# A minibinder against ribosomal protein uL24

The starting design is an 85-residue minibinder that rests its strands against the large ribosomal subunit protein uL24 from Chloroflexota.

Target sequence: MKVKIKKGDTVEIIAGNDKGYRGQVQQVIRKKRKDGSYDPNRVYVIVSGANMVIKHQRATPNVRTQTGRIEREAPIHISNVMLVGTDGRPTRAGYQVASNGEKIRIDRRTGEPLPSPGESA

Starting binder: GSMEFYARPIISKENPDLLEVSVYLIEGDKFTFDLFISGIPADLSEEEVEEIIAEELKLWAEEQGKKNISVTFDDDGDLIVEYDD

In silico complex, binder last:
Amino acid sequence: MKVKIKKGDTVEIIAGNDKGYRGQVQQVIRKKRKDGSYDPNRVYVIVSGANMVIKHQRATPNVRTQTGRIEREAPIHISNVMLVGTDGRPTRAGYQVASNGEKIRIDRRTGEPLPSPGESA
Amino acid sequence: GSMEFYARPIISKENPDLLEVSVYLIEGDKFTFDLFISGIPADLSEEEVEEIIAEELKLWAEEQGKKNISVTFDDDGDLIVEYDD
């Protein structure tokens, strides 16, 4: 299965407390089924600065851990984010196969090629 | 019983010689930030880091009242904690 959102893409969050926030994808998380195939319903992204969660960490018997307030991005289900398209609006991606066999991501709304990760307008 | 976790290791911004691991409990599509491990030498092998995470998870699960705890890693950083209760 091919995940259409990639590390470095700019996305907009479309649900929850961070709705409307735009950020860069730091990581794409793909979970497997018991048979080892990737589960298309268990795909998540970590978006820089989004879905921040806090753990109040206390000292543990193993003294290797920092104490205090720890804040980290939690994963967001891929259905709750949309790519920011070439016109600066949220969109979904599609694919076209180029003549050389390469898959090119396209903006489904405009039909134009999406920028490479990290190049969004 | 079993529980599924996701472990995210990151190089510490404050000290690039150290690794931090954030561990989230997965329940459906919900991730709960349950365990933070810091101060891990960044030059440890993946296997050594996994052993540290497994031991911390075992201790965490014992605090939750679980017994006969077994921790398993897969290739994608997924963790399964199995227990009797």
């Amino acid at each position: 299965m091919k995940v259409k959102i990639k590390k470095g893409d700019t996305v907009e969050i479309i649900a929850g407390n961070d709705k409307g926030y735009r950020g860069q994808v730091q990581q794409v998380i793909r979970k497997k089924r018991k048979d080892g195939s990737y589960d298309p319903n268990r795909v998540y992204v970590i978006v820089s600065g989004a879905n921040m969660v806090i753990k109040h960490q206390r000292a543990t018997p193993n003294v290797r851990t920092q104490t205090g307030r720890i804040e980290r991005e939690a994963p967001i289900h891929i259905s709750n984010v949309m790519l920011v398209g070439t016109d600066g609006r949220p969109t979904r991606a599609g694919y076209q196969v180029a003549s050389n066999g390469e898959k090119i991501r396209i903006d489904r709304r405009t039909g134009e090629p999406l920028p490479s990760p990290g190049e969004s307008a | 019983g079993s529980m599924e976790f996701y472990a995210r290791p990151i190089i510490s911004k404050e000290n690039p010689d150290l690794l931090e691991v954030s561990v989230y409990l997965i329940e459906g599509d919900k991730f709960t930030f349950d365990l933070f491990i810091s101060g891990i030498p960044a030059d440890l092998s993946e296997e050594e880091v996994e052993e540290i995470i497994a031991e911390e998870l075992k201790l965490w699960a014992e605090e939750q009242g679980k017994k006969n705890i077994s921790v398993t890693f897969d290739d994608d950083g997924d963790l399964i904690v199995e227990y009797d209760d």

The binder's first strand lies against target Gln27, Ile29 and Ile46. Its Tyr24 and Phe31 meet target Pro75, while Phe33 and Phe36 cover target Ile70 and Arg72. Acidic binder side chains pair with the target's lysines and arginines.

Nothing here is measured in a laboratory: the structures are computed, and each outcome is a model's judgement of the interface. Every candidate makes replacements in the binder and is compared with the current lead, initially the starting design.

## The first strand and its neighbours

True or false: does binding change very little with Arg8 to Tyr, Ile10 to Pro and Ser38 to Ala?

Prediction: False; binding deteriorates sharply. Arg8 had touched target Gln27, Ile46 and Glu73, Ser38 had hydrogen-bonded to the target backbone, and Ile10 had no stable partner. The candidate has no reliable placement, so new contacts cannot be read. Proline lacks a backbone NH and may disrupt the first strand.

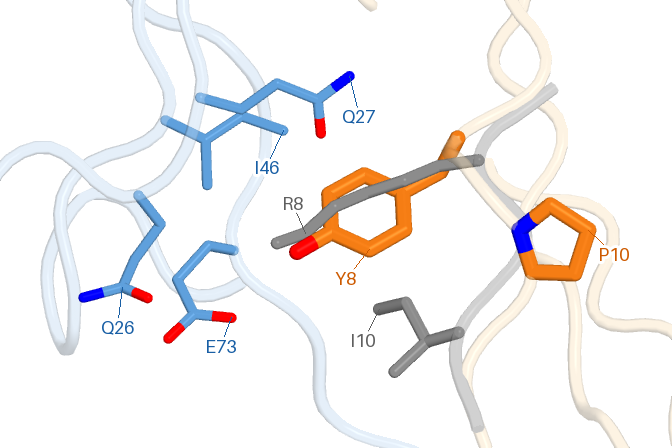
Arg8 to Tyr and Ile10 to Pro, overlaid on the earlier pose near target Gln27, Ile46 and Glu73, with old side chains gray, new ones orange and target residues blue. The close-ups each come from a single predicted structure, whose polar contacts are dashed; a bond that most other predictions lack is treated as absent in the text.

Do Arg8 to Tyr and Ile26 to Val make the binder bind better?

Prediction: Yes, binding goes up, and this becomes the current lead. Tyr8 trades arginine's hydrogen bond to target Gln27 and salt bridge with Glu73 for ring packing against Gln27 and Ile46. Position 26, in the second strand, only grazes the target either way. The ring may suit the greasy Ile46, though neither replacement is tested alone.

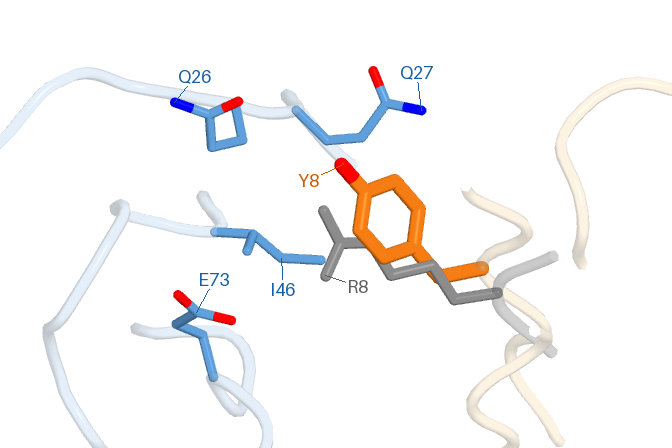
Arg8 to Tyr beside target Gln26, Gln27, Ile46 and Glu73.

Is Glu4 to Ala likely to strengthen binding?

Prediction: No, it probably weakens it greatly. In the current lead, this first-strand glutamate forms salt bridges with target Lys31 and Arg42, whereas alanine holds no lasting contact. This single replacement suggests that the basic patch needs a negative partner.

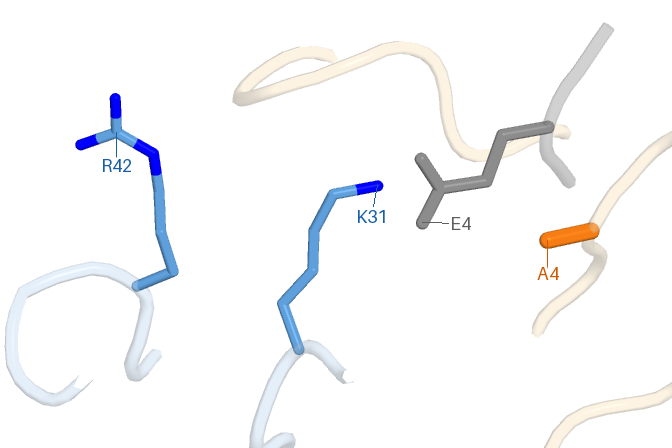
Glu4 to Ala beside target Lys31 and Arg42.

## The third strand, the helix and the polar contacts

Is the candidate with Asp34 to Tyr and Phe36 to Val an upgrade or a downgrade?

Prediction: A downgrade. Both sit in the third strand. Position 34 loses its backbone hydrogen bond to target Lys55. Val36 still touches target Gln66 and Ile70 and adds a backbone bond to Gln66, but no longer reaches Arg72 as the ring did. Either loss could be responsible.

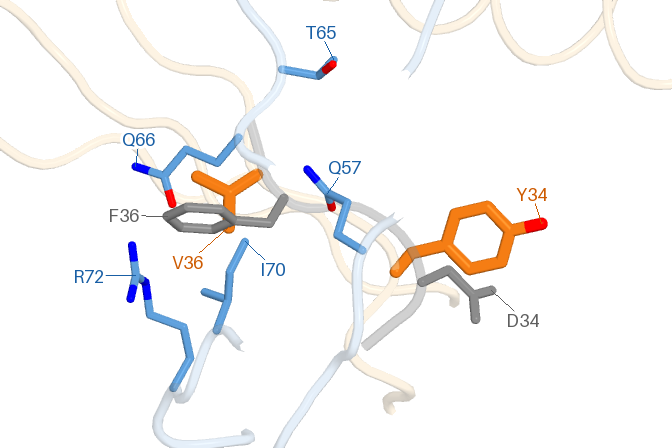
Asp34 to Tyr and Phe36 to Val near target Gln57, Gln66, Ile70 and Arg72.

True or false: does Glu63 to Ala change binding very little?

Prediction: True, and the lead stays. The helix loses its salt bridge with target Arg58, while binder Asp75 gains one with target Lys32. The Arg58 pairing appears dispensable or easily offset.

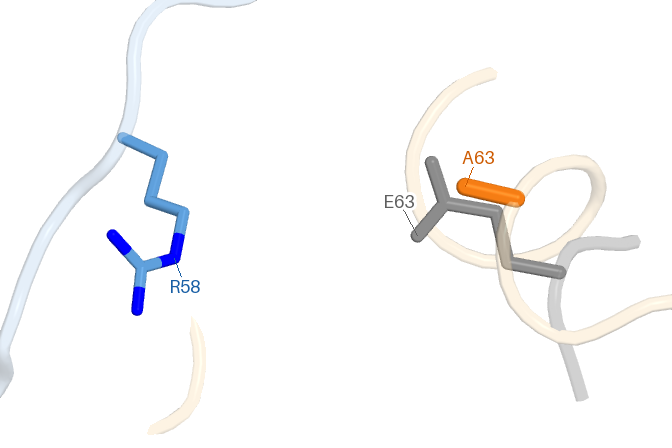
Glu63 to Ala beside target Arg58.

Do Glu14 to Lys, Asp34 to Ile and Asp78 to Asn improve binding?

Prediction: Yes, binding goes up, and all three are carried forward. Loop position 14 has no regular target partner before or after. Ile34 keeps the backbone bond to target Lys55, and its branched shape generally suits strands. In the fifth strand, Asn78 still leans on target Lys31, with a hydrogen bond replacing the salt bridge. These contacts do not explain the gain.

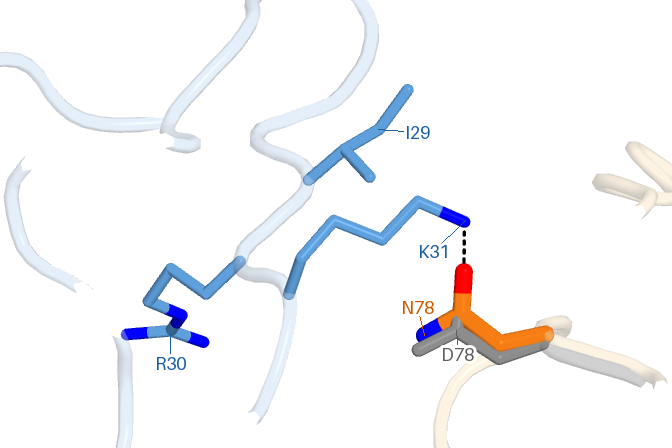
Asp78 to Asn beside target Ile29, Arg30 and Lys31.

Is Glu20 to Gln likely to strengthen binding?

Prediction: No, it is probably neutral, and Glu20 stays. The second strand's salt bridge with target Arg72 becomes a hydrogen bond. A polar partner of similar length seems sufficient here, even without a charge.

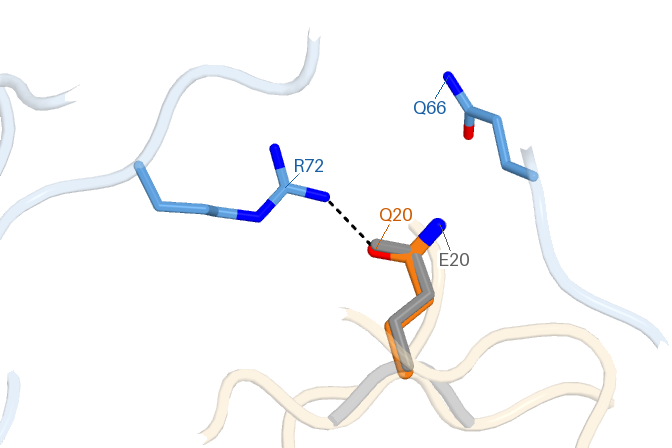
Glu20 to Gln beside target Gln66 and Arg72.

Is Leu35 to Phe an upgrade or a downgrade?

Prediction: A downgrade. In the third strand, leucine only brushes target Lys55 and Gln57, and phenylalanine only brushes Gln57 and Thr65. Binder Ser38 loses its hydrogen bonds to the backbone of target Arg64 and Gln66. The bulkier ring may disturb the binder's own packing, but the cause is uncertain.

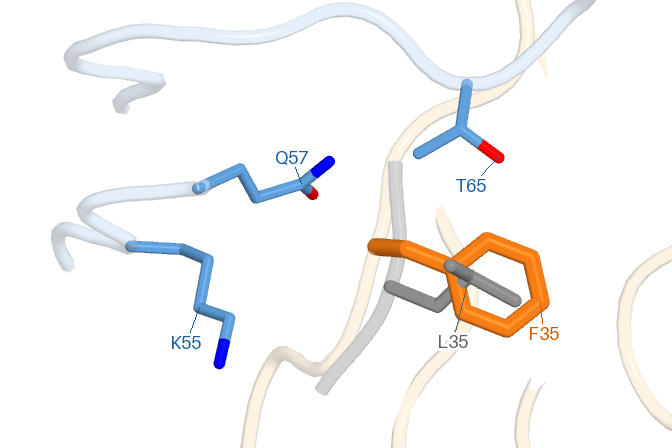
Leu35 to Phe near target Lys55, Gln57 and Thr65.

## The aromatic patches and their surroundings

True or false: does binding change very little with Tyr8 to Phe, Phe33 to Met and Ser38 to Glu?

Prediction: False; binding deteriorates severely. The model finds no convincing way to dock this candidate. Phe33 had covered target Val53, Lys55, Ile70 and Arg72, a surface that flexible methionine may fill less well. However, the loss of the Tyr8 hydroxyl or the new charge in the Ser38 loop could also matter.

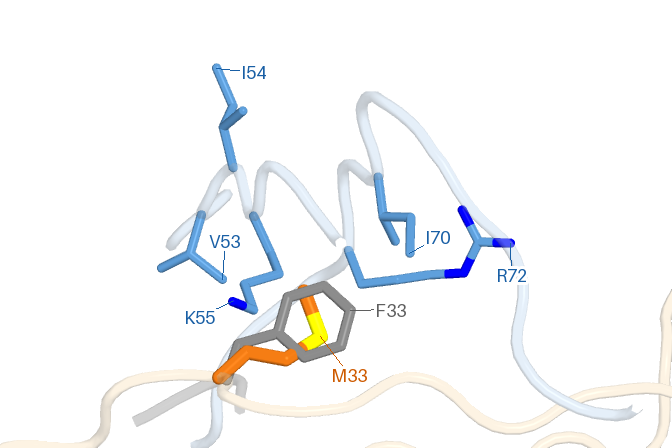
Phe33 to Met near target Val53, Lys55, Ile70 and Arg72.

Do Ile52 to Pro and Glu63 to Trp make the binder bind better?

Prediction: No, binding stays about the same, and neither is kept. Both helix positions lacked a persistent partner in the current lead. Pro52 now meets target Arg64, and Trp63 lies against target Thr60 and Pro61, but Ser38 loses its bonds to the target backbone. Gains and losses may cancel.

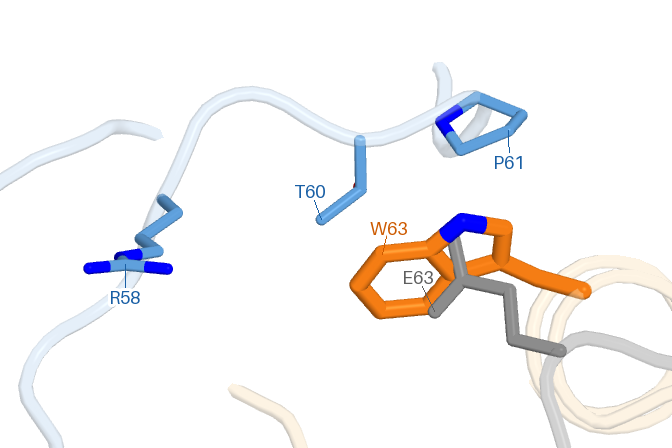
Glu63 to Trp near target Arg58, Thr60 and Pro61.

Are Phe36 to His and Ser38 to His likely to strengthen binding?

Prediction: No, they probably weaken it. His36 keeps contact with target Gln57 and Ile70, but stops packing against Gln66 and Arg72, hydrogen-bonding to Arg72 instead. His38 bonds to target Arg64 through its backbone and rests against Gln66, losing serine's hydrogen bond there. A smaller, polar ring at 36 may cover this patch poorly, though His38 could share the blame.

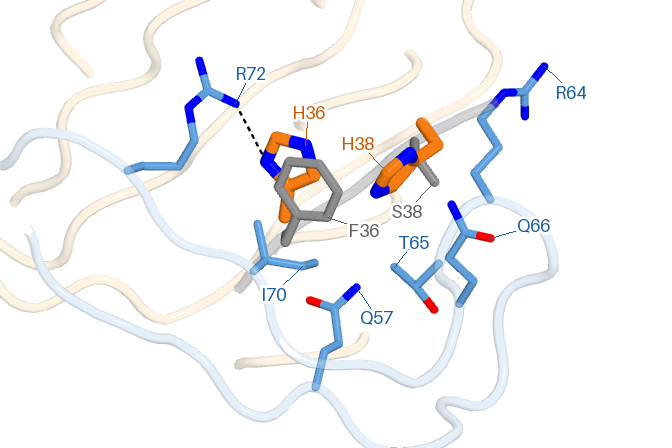
Phe36 to His and Ser38 to His near target Arg64, Gln66, Ile70 and Arg72.

Is the candidate with Phe31 to Met, Phe36 to Tyr and Asp76 to Glu an upgrade or a downgrade?

Prediction: A large downgrade. Met31 keeps the third strand's contacts with target Tyr44 and Pro75 and adds Ile29, but binder Asp29 lets go of Tyr44. Tyr36 hydrogen-bonds to target Gln66 and Arg72 while losing the backbone bond to Gln57. Loop residue Glu76 reaches target Tyr38, which aspartate only skimmed. The new hydrogen bonds apparently do not make up for the disruption, and no single culprit emerges.

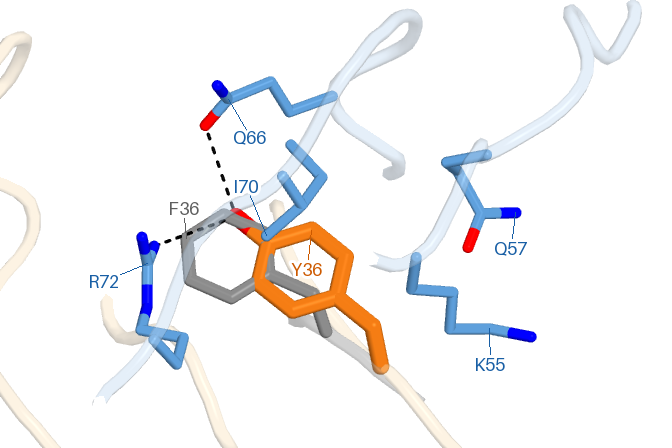
Phe36 to Tyr near target Gln57, Gln66, Ile70 and Arg72.

True or false: does Tyr6 to Val change binding very little?

Prediction: False; binding improves, and this becomes the current lead. Valine sits against target Ile29, as tyrosine did. Binder Ala7 gains a backbone hydrogen bond to target Gln27, and Tyr8 shifts from Gln27 to target Gln26 and Glu73. Glu4 gives up target Arg42 but retains Lys31. The smaller side chain plausibly lets the first strand settle closer.

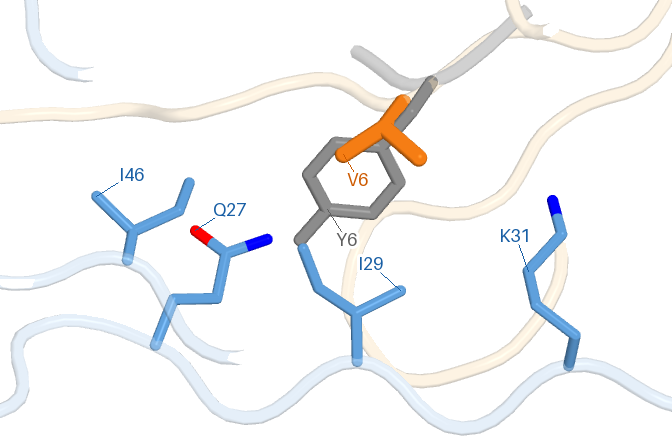
Tyr6 to Val near target Gln27, Ile29, Lys31 and Ile46.

## The loop facing target Arg64

Does Ser38 to Ala make the binder bind better?

Prediction: No, binding stays about the same, and Ser38 remains. Alanine loses the hydrogen bond to the backbone of target Gln66 but keeps the backbone-to-backbone bond with Arg64. The serine hydroxyl therefore seems optional.

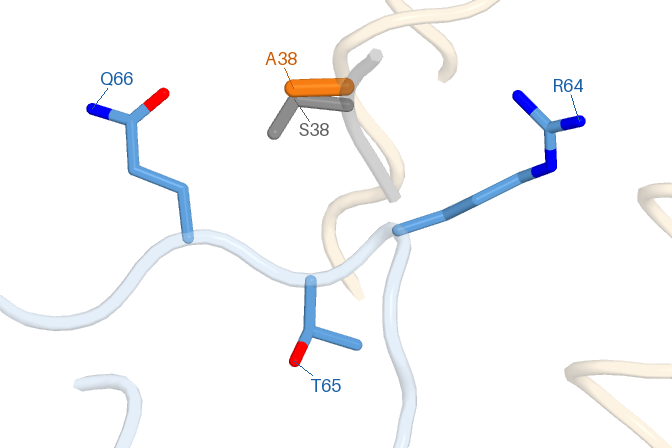
Ser38 to Ala beside target Arg64, Thr65 and Gln66.

Are Ser38 to Ala and Gly39 to Asn together likely to strengthen binding?

Prediction: No, they are probably neutral, and the lead is unchanged. Ala38 behaves as before. Asn39 makes a backbone hydrogen bond to target Arg64, which glycine hardly touched, while binder Phe36 loses its backbone bond to target Thr65.

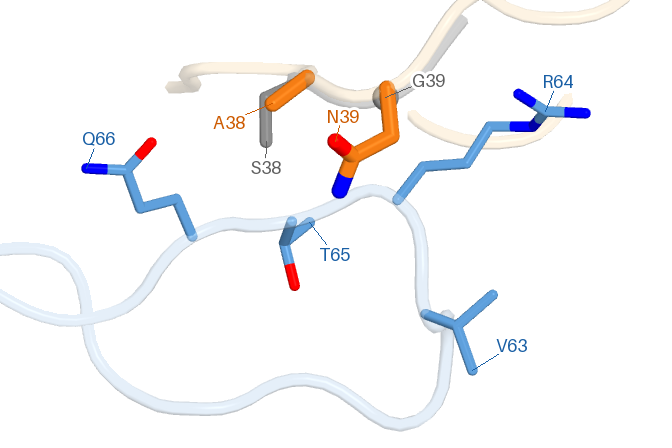
Ser38 to Ala and Gly39 to Asn near target Val63, Arg64 and Gln66.

Is Gly39 to Asn alone an upgrade or a downgrade?

Prediction: Neither; it is a sideways move and is not kept. The bond to target Arg64 again appears as Phe36's bond to target Thr65 disappears. This loop seems able to exchange backbone contacts with little net effect.

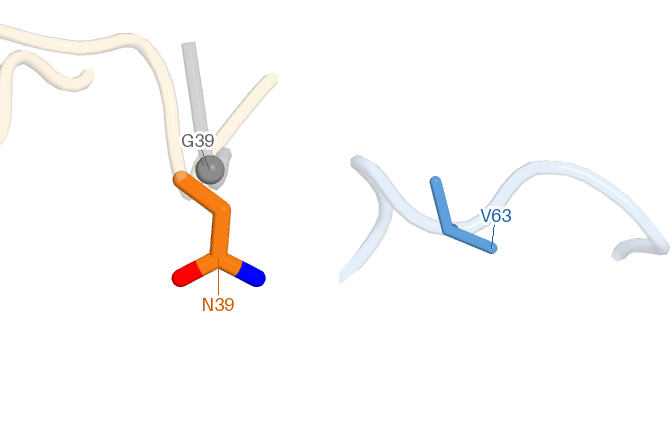
Gly39 to Asn near target Val63.

True or false: does binding change very little with Ile10 to Pro, Ser38 to Ala and Lys58 to Arg?

Prediction: False; binding deteriorates sharply, with no dependable pose to inspect. Ile10 had only grazed target Arg72, and helix residue Lys58 had no consistent partner. Ala38 is tolerated alone, and both candidates containing Pro10 fare very poorly. A disrupted first strand is the likeliest explanation, though proline is never tested separately.

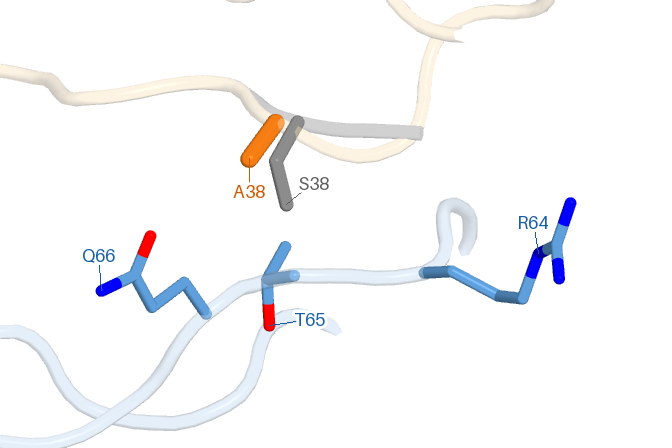
Ser38 to Ala near target Arg64, Thr65 and Gln66.

## What this target wants

The best design carries Tyr6 to Val, Arg8 to Tyr, Glu14 to Lys, Ile26 to Val, Asp34 to Ile and Asp78 to Asn. It is predicted to bind far better than the starting design, with a confidently modelled interface.

Final binder: GSMEFVAYPIISKKNPDLLEVSVYLVEGDKFTFILFISGIPADLSEEEVEEIIAEELKLWAEEQGKKNISVTFDDDGNLIVEYDD

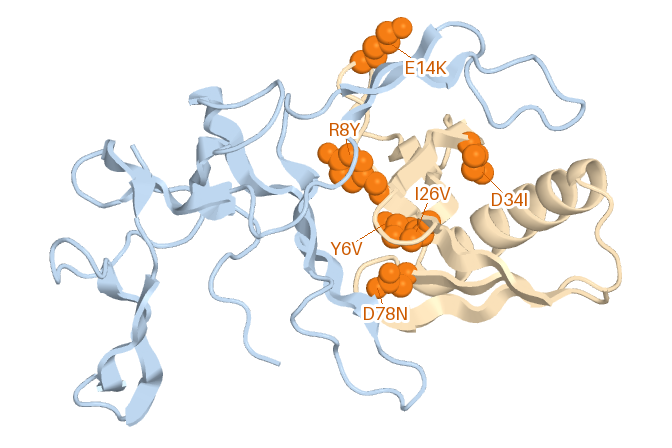
The whole final complex, with the target pale blue, the binder pale orange and side chains that differ from the start as orange spheres.

Along the binder's first strand, the predictions favor an acid at 4 facing target Lys31 and a compact hydrophobic residue at 6 against target Ile29. These positions have the clearest evidence, from single replacements. Tyrosine at 8, against target Ile46, is favored with less certainty.

The predictions also favor keeping phenylalanine at binder 31, against target Tyr44 and Pro75, and at 33 and 36, over target Ile70 and Arg72. Every candidate that alters these rings fares worse, although always alongside other replacements. Binder Tyr24 also lines the interface but is untested.

There is more freedom elsewhere in the binder. Position 20 accepts glutamate or glutamine opposite target Arg72, 38 accepts serine or alanine, 39 accepts glycine or asparagine, and 63 needs no charge. The predictions argue against removing the acid at 4, enlarging Leu35 to phenylalanine and, more tentatively, placing proline at 10.